Student: What is the target, and where does the binder sit?

Tutor: It is an OmpA-like domain-containing protein from Rhodocyclales, possibly just one domain of it. The site spans an exposed strand, neighbouring helices and a loop. The structures and outcomes here are model predictions, so experiments might show something different.

Student: The target sequence is: MGRIQLDQLANRIRELNLNVVLAVGHTDRLGSNAYNQRLSERRVAAVKSYLVSQGVEAGRIYTEGRGESQPLTGTACDAIVNRAELIACLQPDRRVEVIALR

The starting binder, a nanobody, is: QVQLVETGGGSVQAGDSLTLSCAASERLSSIYSMGWYRQVPGKEREPVAALIISDGSTNYADSVEGRFTISRDNAKNTMYLRMSSLKPEDTAVYYCAARFEITPEIYEIYWGQGTQVTVSS

The two are predicted to dock like this:
């Protein structure tokens, strides 16, 4: 399922001759800064690797890991004390964001 | 390709209110989340407020909580940021962003052009 949608992104990048693809990885705030930095880097590396396998030139794809430094959830989860509920609330922070430009 | 157009920026005095608008070229129901970011020259763009479209949940940066409110009008494909009790430190270029889910945890993000908000003391 997800591979079909990533295939469509790869096709659009190729067909529209999009020359700059920026993929930025993010984590939630749980865990150390160093751990989260590496995790975010691994996430974007996986996305880049898949896009390359679908024919996007590696030189068009720029990747960056940002660890937990740019949360999408802001303060929405700050009052949650139950660990499982907190992990679920922070899910939007665990993400890769892709920008494709001409 | 999704287009986002911000309007509503301007110069105001500390304590004033201002409402920003972000008109999307797509129906909001096709968007995973929308949000507002701001950037001061020489600093990285920072999140201000976000709205997850499917469930309506909102979140805010600590520095604006209680003063800013994010909202939407689905009929107009528009998101808003109502900013009250503005402070000089709220001075920035404000950008709206929309995230479209490609697959779980991977999103394509689109940005508006930005609108300047200047708050004088």
């Amino acid at each position: 399922m997800g591979r079909i949608q990533l295939d469509q992104l790869a096709n659009r990048i190729r067909e529209l001759n999009l020359n700059v693809v920026l993929a930025v990885g993010h984590t939630d705030r749980l865990g150390s800064n160093a751990y989260n930095q590496r995790l975010s880097e691994r996430r974007v590396a996986a996305v880049k690797s898949y896009l390359v396998s679908q024919g996007v030139e590696a030189g068009r794809i720029y990747t960056e890991g940002r660890g937990e430094s740019q949360p999408l959830t802001g303060t929405a989860c700050d009052a949650i004390v139950n660990r499982a509920e907190l992990i679920a609330c922070l899910q939007p922070d665990r993400r890769v964001e892709v920008i494709a430009l001409r | 390709q999704v287009q986002l157009v911000e309007t509503g920026g301007g110069s105001v005095q500390a304590g004033d209110s201002l409402t920003l608008s972000c008109a999307a070229s797509e129906r909001l129901s096709s968007i995973y989340s929308m949000g507002w970011y701001r950037q001061v020259p020489g600093k990285e763009r920072e999140p201000v407020a976000a709205l997850i479209i499917s469930d309506g949940s909102t979140n805010y940066a600590d520095s604006v909580e209680g003063r800013f409110t994010i909202s939407r009008d689905n009929a107009k494909n528009t998101m808003y940021l109502r900013m009250s009790s503005l402070k000089p430190e709220d001075t920035a270029v404000y950008y709206c962003a929309a995230r479209f889910e490609i697959t779980p945890e991977i999103y394509e993000i689109y940005w508006g052009q930005g609108t300047q908000v200047t708050v004088s003391s």

Numbering runs sequentially along each chain, without an antibody scheme. How do they meet?

Tutor: The binder's CDR3 pairs backbone to backbone with target Val96 and Val98, CDR2 touches the loop at target Leu72, and framework Glu44 forms a salt bridge with target Arg66. Each candidate makes substitutions in the parent sequence, the best binder so far.

Student: With Arg99 to Tyr, is predicted binding tightened or loosened?

Tutor: Loosened, by the look of it. Both side chains at this CDR3 position rest against target Leu72 and Glu97, but the salt bridge to Glu97 becomes a hydrogen bond. That charge pairing seems to outweigh any repulsion from target Arg95, so arginine stays.

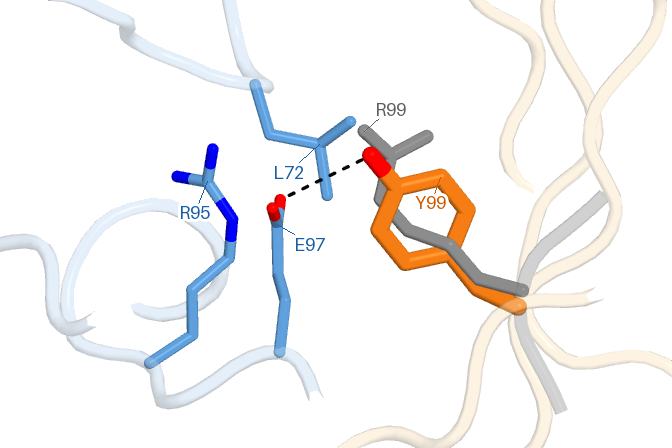
Arg99 to Tyr near target Leu72, Arg95 and Glu97, with the old side chain gray, the new one orange and target residues blue. Here and below, any dashes link polar atoms that lie close in one sampled model; the discussion ignores those that don't recur across predictions.

Student: Up, down or flat after Ile102 to Thr, Glu105 to Arg and Tyr107 to Lys?

Tutor: Far down, with no reliable placement predicted. In the parent's CDR3, Ile102 touches target Gln5 and Leu6, Glu105 and Tyr107 pair with the strand, and Tyr107 lies against target Arg95. New positive charges near that arginine may be repelled, though no substitution is isolated.

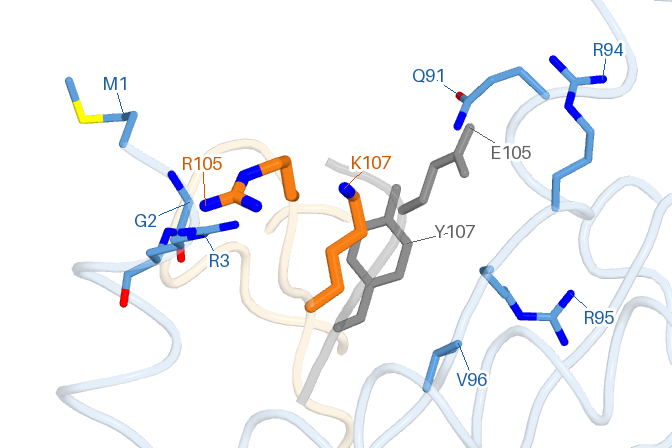
Tyr107 to Lys and Glu105 to Arg, overlaid on the earlier pose near target Arg94, Arg95 and Val96.

Student: Should Ile102 to Pro, Glu105 to Gly and Tyr107 to Phe count as an upgrade, a downgrade or a lateral move?

Tutor: A large predicted downgrade, without a convincing pose. Phenylalanine keeps the ring that meets target Arg95, but proline restricts a backbone and glycine loosens it. Either might disturb CDR3's strand pairing.

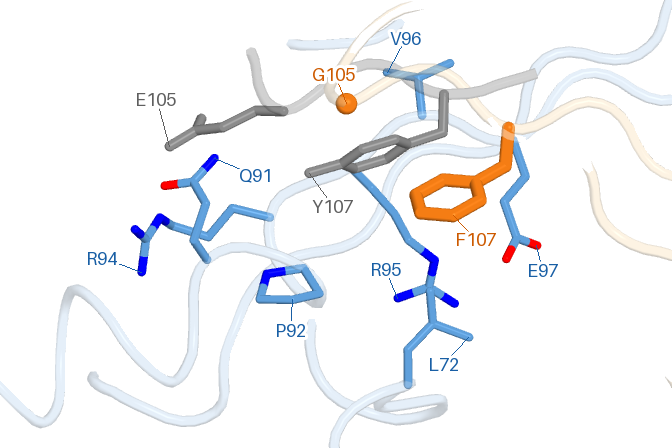
Tyr107 to Phe and Glu105 to Gly near target Gln91, Arg95 and Val96.

Student: What is expected from Tyr32 to Gln, Ile52 to Tyr and Tyr107 to Ala?

Tutor: Likely much impaired binding, with no dependable pose. Tyr32 in CDR1 and Ile52 in CDR2 only graze target Pro92 in the parent. Alanine removes the ring lying on target Arg95, a plausible cause that I cannot separate from the others.

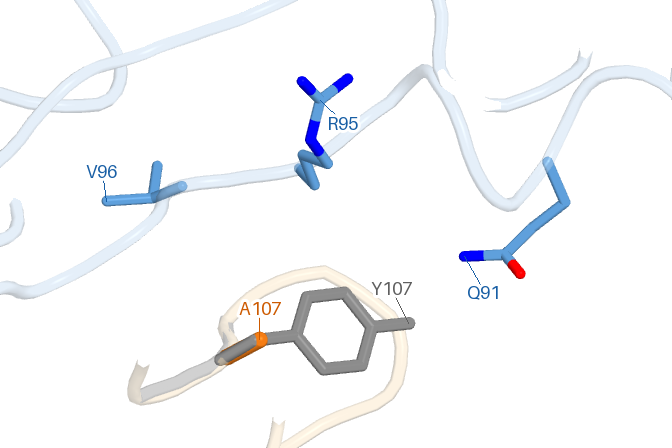
Tyr107 to Ala near target Gln91, Arg95 and Val96.

Student: Gain, loss or no change from Tyr32 to Phe, Ser57 to Phe and Glu108 to Trp?

Tutor: A predicted gain, and this becomes the parent sequence. In CDR3, Trp108 trades a salt bridge with target Arg12 for packing against Leu9, Arg12, Ile13, Leu16 and Val98, a largely greasy patch between helix and strand. In CDR2, Phe57 reaches target Thr73, Ala76 and Cys89, where serine had no lasting contact. Phe32 settles onto target Pro92.

The pose shifts too: binder Ile52 gains target Leu72, and binder Asn59 moves its hydrogen bond from Leu72 to Pro71. Burying more nonpolar surface probably helps, but the three substitutions share the credit.

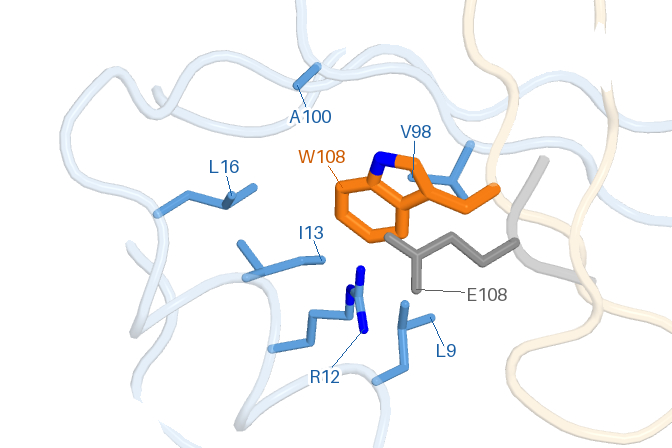
Glu108 to Trp among target Leu9, Arg12, Ile13, Leu16 and Val98.

Student: Do Asn59 to Phe, Tyr107 to Asn and Ile109 to Phe tighten or loosen binding?

Tutor: They loosen it greatly in the prediction, leaving no trustworthy pose. Asn59 can no longer hydrogen-bond to target Pro71's backbone, and both other positions pair with the target strand, so several explanations compete.

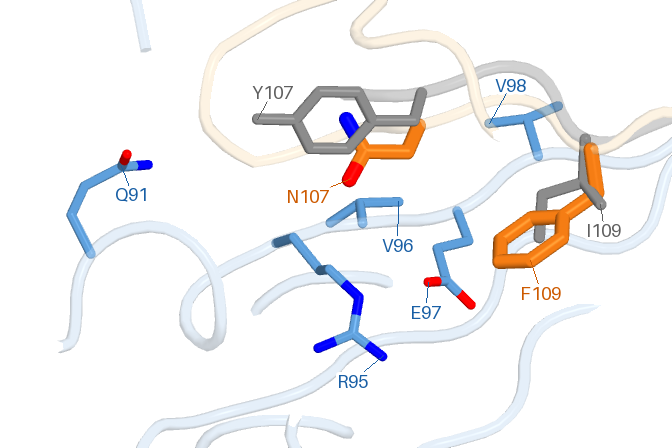
Tyr107 to Asn and Ile109 to Phe, overlaid on the earlier pose beside target Arg95 through Val98.

Student: Up, down or flat with Phe32 to Tyr, Ser33 to Ala and Tyr107 to Thr?

Tutor: Predicted to be far down, with placement uncertain. Tyr32 is tolerated in the starting binder, and Ser33 only brushes target Leu72. That points toward losing Tyr107's ring against target Arg95, without proving it.

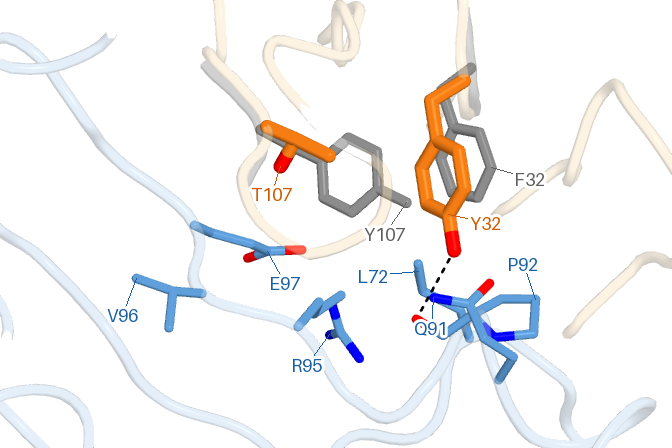
Tyr107 to Thr and Phe32 to Tyr near target Leu72, Pro92 and Arg95.

Student: How does Phe57 to Tyr rate against the parent sequence?

Tutor: As a predicted downgrade. The ring keeps target Ala76 but loses Thr73 and Cys89, while binder Ile52 and Asn59 lose packing on target Leu72 and Gly74, respectively. In this parent, the added hydroxyl may unsettle CDR2's fit.

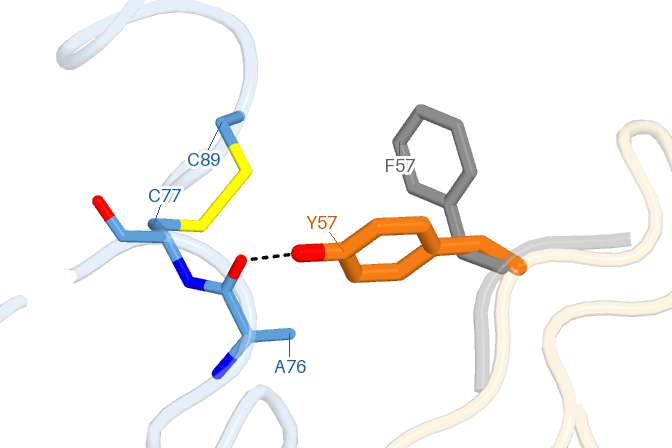
Phe57 to Tyr near target Ala76, Cys77 and Cys89, with the old binder overlaid on the new pose.

Student: What is the expected outcome of Ile52 to Trp, Pro104 to Asp and Trp108 to Tyr?

Tutor: Likely far weaker binding, with no settled pose. Tryptophan may crowd Ile52's place against target Leu72 and Pro92, and tyrosine may cover Trp108's greasy patch less well. Pro104 hardly meets target Gln5 but could shape CDR3. Any of these might matter.

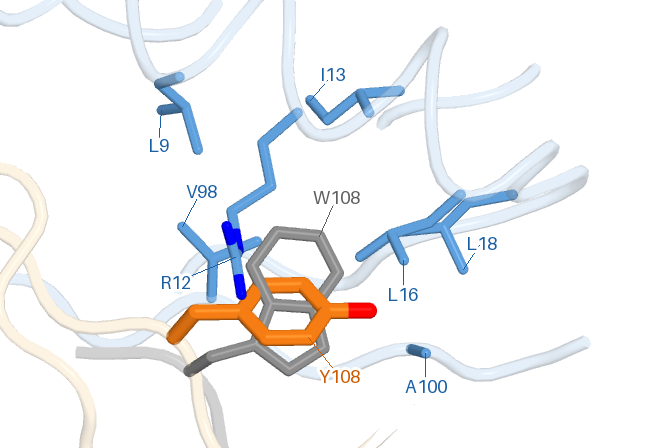
Trp108 to Tyr among target Leu9, Arg12, Ile13, Leu16 and Val98.

Student: Gain, loss or no change from Asn59 to Phe alone?

Tutor: Essentially no predicted change. The hydrogen bond to target Pro71 gives way to packing on Leu72, Thr73, Ala76 and Pro92. The pose shifts, bringing the framework against target Gln70 and Thr75, while binder Phe32 and Ile52 lose Pro92. The exchanges seem to cancel, and asparagine stays.

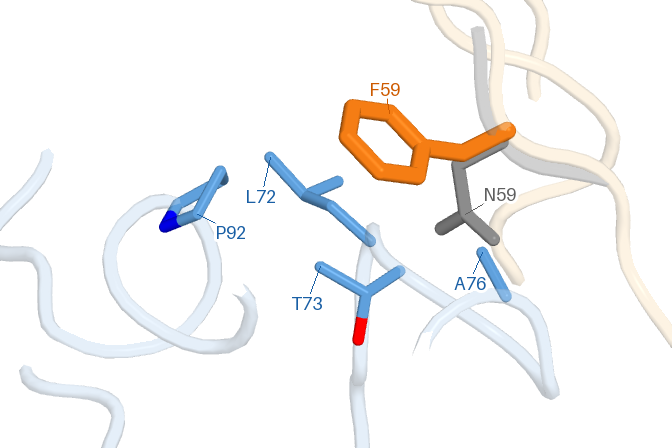
Asn59 to Phe near target Leu72, Thr73, Ala76 and Pro92, with the old binder overlaid on the new pose.

Student: With only Ile109 to Phe, is binding tightened or loosened?

Tutor: Greatly loosened, by the look of the prediction, which finds no convincing pose. Ile109 rests on target Glu97 and pairs with Val98's backbone, and a ring may be too bulky there. This substitution alone could explain the earlier triple containing it.

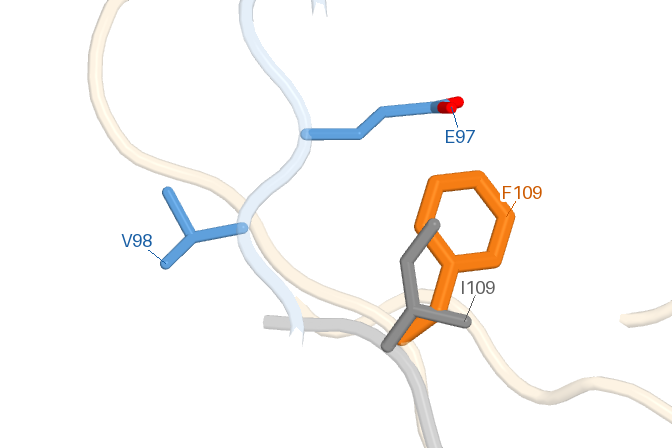
Ile109 to Phe, overlaid on the earlier pose beside target Glu97 and Val98.

Student: Up, down or flat after Ile52 to Lys?

Tutor: Down, the model suggests. Isoleucine nestles against target Leu72 and Pro92, whereas lysine makes no lasting contact. Binder Phe32 also loses target Pro92, and Phe57 loses Cys89. A charge seems ill suited to this nonpolar cluster.

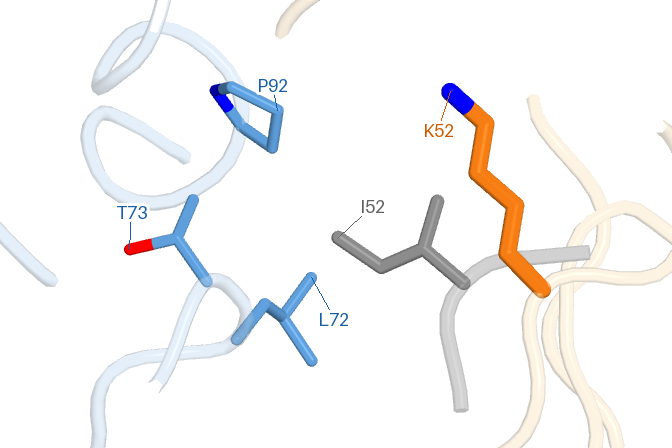
Ile52 to Lys near target Leu72, Thr73 and Pro92.

Student: Are Ser33 to Asn, Ile52 to Leu and Ile106 to Arg an upgrade, a downgrade or a lateral move?

Tutor: A large predicted downgrade, with no credible placement. CDR3's Ile106 lies against target Met1 and Leu9, where burying a charge could be costly. The other two substitutions, both near target Leu72, may contribute.

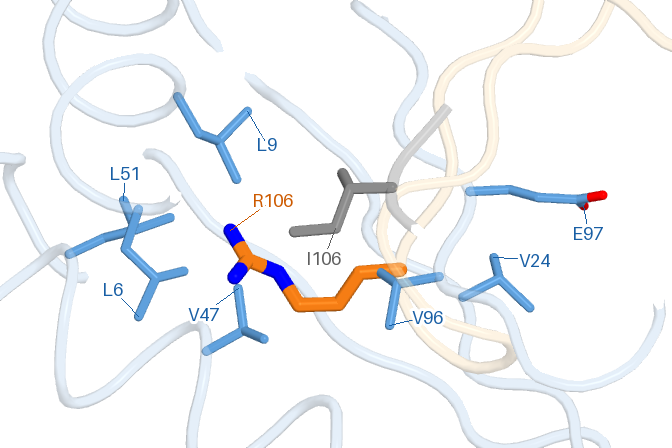
Ile106 to Arg, overlaid on the earlier pose near target Leu6, Leu9, Val47 and Val96.

Student: What is expected from Ile109 to Val?

Tutor: Likely much improved binding, making this the new parent sequence. Valine keeps the contact with target Glu97 and the pairing with Val98, and adds Ile99. Elsewhere, binder Pro47, Asn59 and Ile102 gain packing on target Gln70, Pro71 and Gln8, respectively. Given the phenylalanine result, I infer that a smaller, strand-friendly side chain lets the binder seat better.

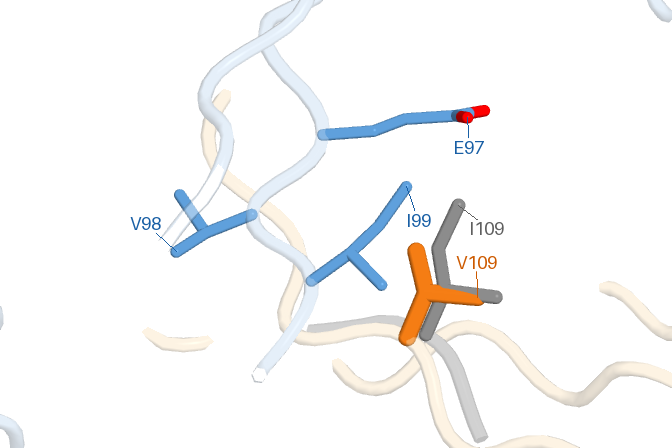
Ile109 to Val beside target Glu97, Val98 and Ile99.

Student: Gain, loss or no change from Glu105 to Asp?

Tutor: No real change is predicted. Aspartate keeps the backbone pairing with target Val96 and adds a hydrogen bond to Gln91. Such a bond may merely replace one to water, and glutamate stays.

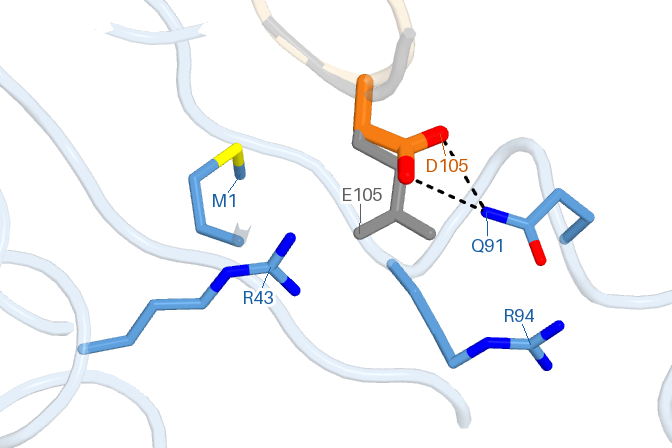
Glu105 to Asp near target Met1, Arg43, Gln91 and Arg94.

Student: In this parent, does Phe57 to Tyr tighten or loosen predicted binding?

Tutor: Seemingly neither, so phenylalanine stays. This time tyrosine keeps target Thr73, Ala76 and Cys89. The hydroxyl's cost apparently depends on context, perhaps on how the binder sits with Val109.

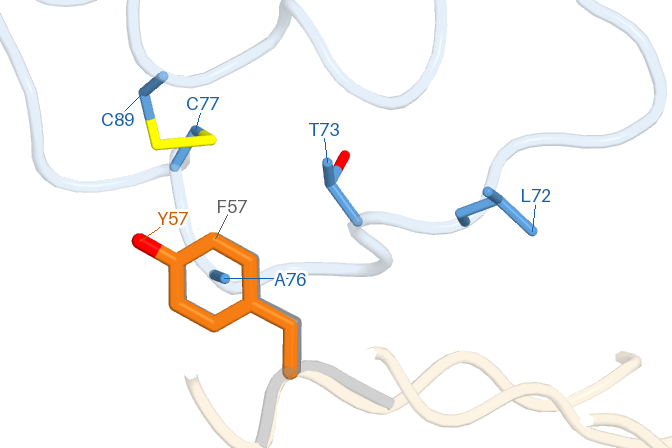
Phe57 to Tyr near target Thr73, Ala76 and Cys89.

Student: Which design is best overall?

Tutor: The one carrying Tyr32 to Phe, Ser57 to Phe, Glu108 to Trp and Ile109 to Val. It has a confidently modelled interface and is predicted to bind far better than the start.

Its sequence is: QVQLVETGGGSVQAGDSLTLSCAASERLSSIFSMGWYRQVPGKEREPVAALIISDGFTNYADSVEGRFTISRDNAKNTMYLRMSSLKPEDTAVYYCAARFEITPEIYWVYWGQGTQVTVSS

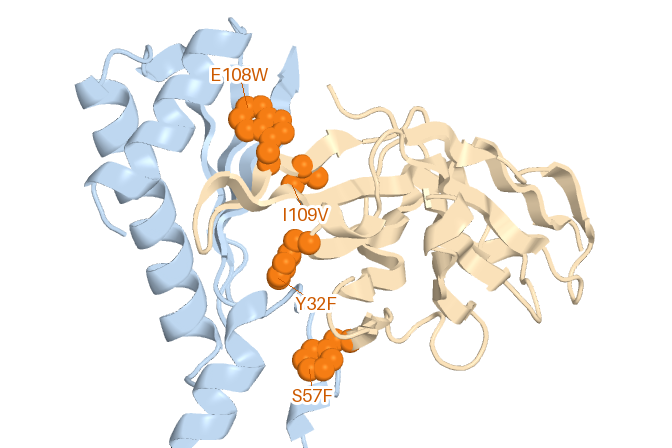
The final complex, with the target pale blue, the binder pale orange and side chains differing from the start as orange spheres.

Student: What does this target want from a binder?

Tutor: The predictions favor a CDR3 that pairs with target Val96 and Val98 through binder positions 105, 107 and 109. They favor compact valine at 109, arginine at 99 for target Glu97, and either acidic residue at 105. Tyr107 looks worth keeping, although it is never changed alone.

Around that strand they favor nonpolar packing: Ile106 and Trp108 against the target helix bearing Leu9, Phe32 and Ile52 on target Pro92, and a ring at 57 over target Ala76. Support for Phe32, Ile106 and Trp108 comes from combined substitutions. They disfavor a bulky ring at 109, lysine at 52 and giving up Arg99's salt bridge.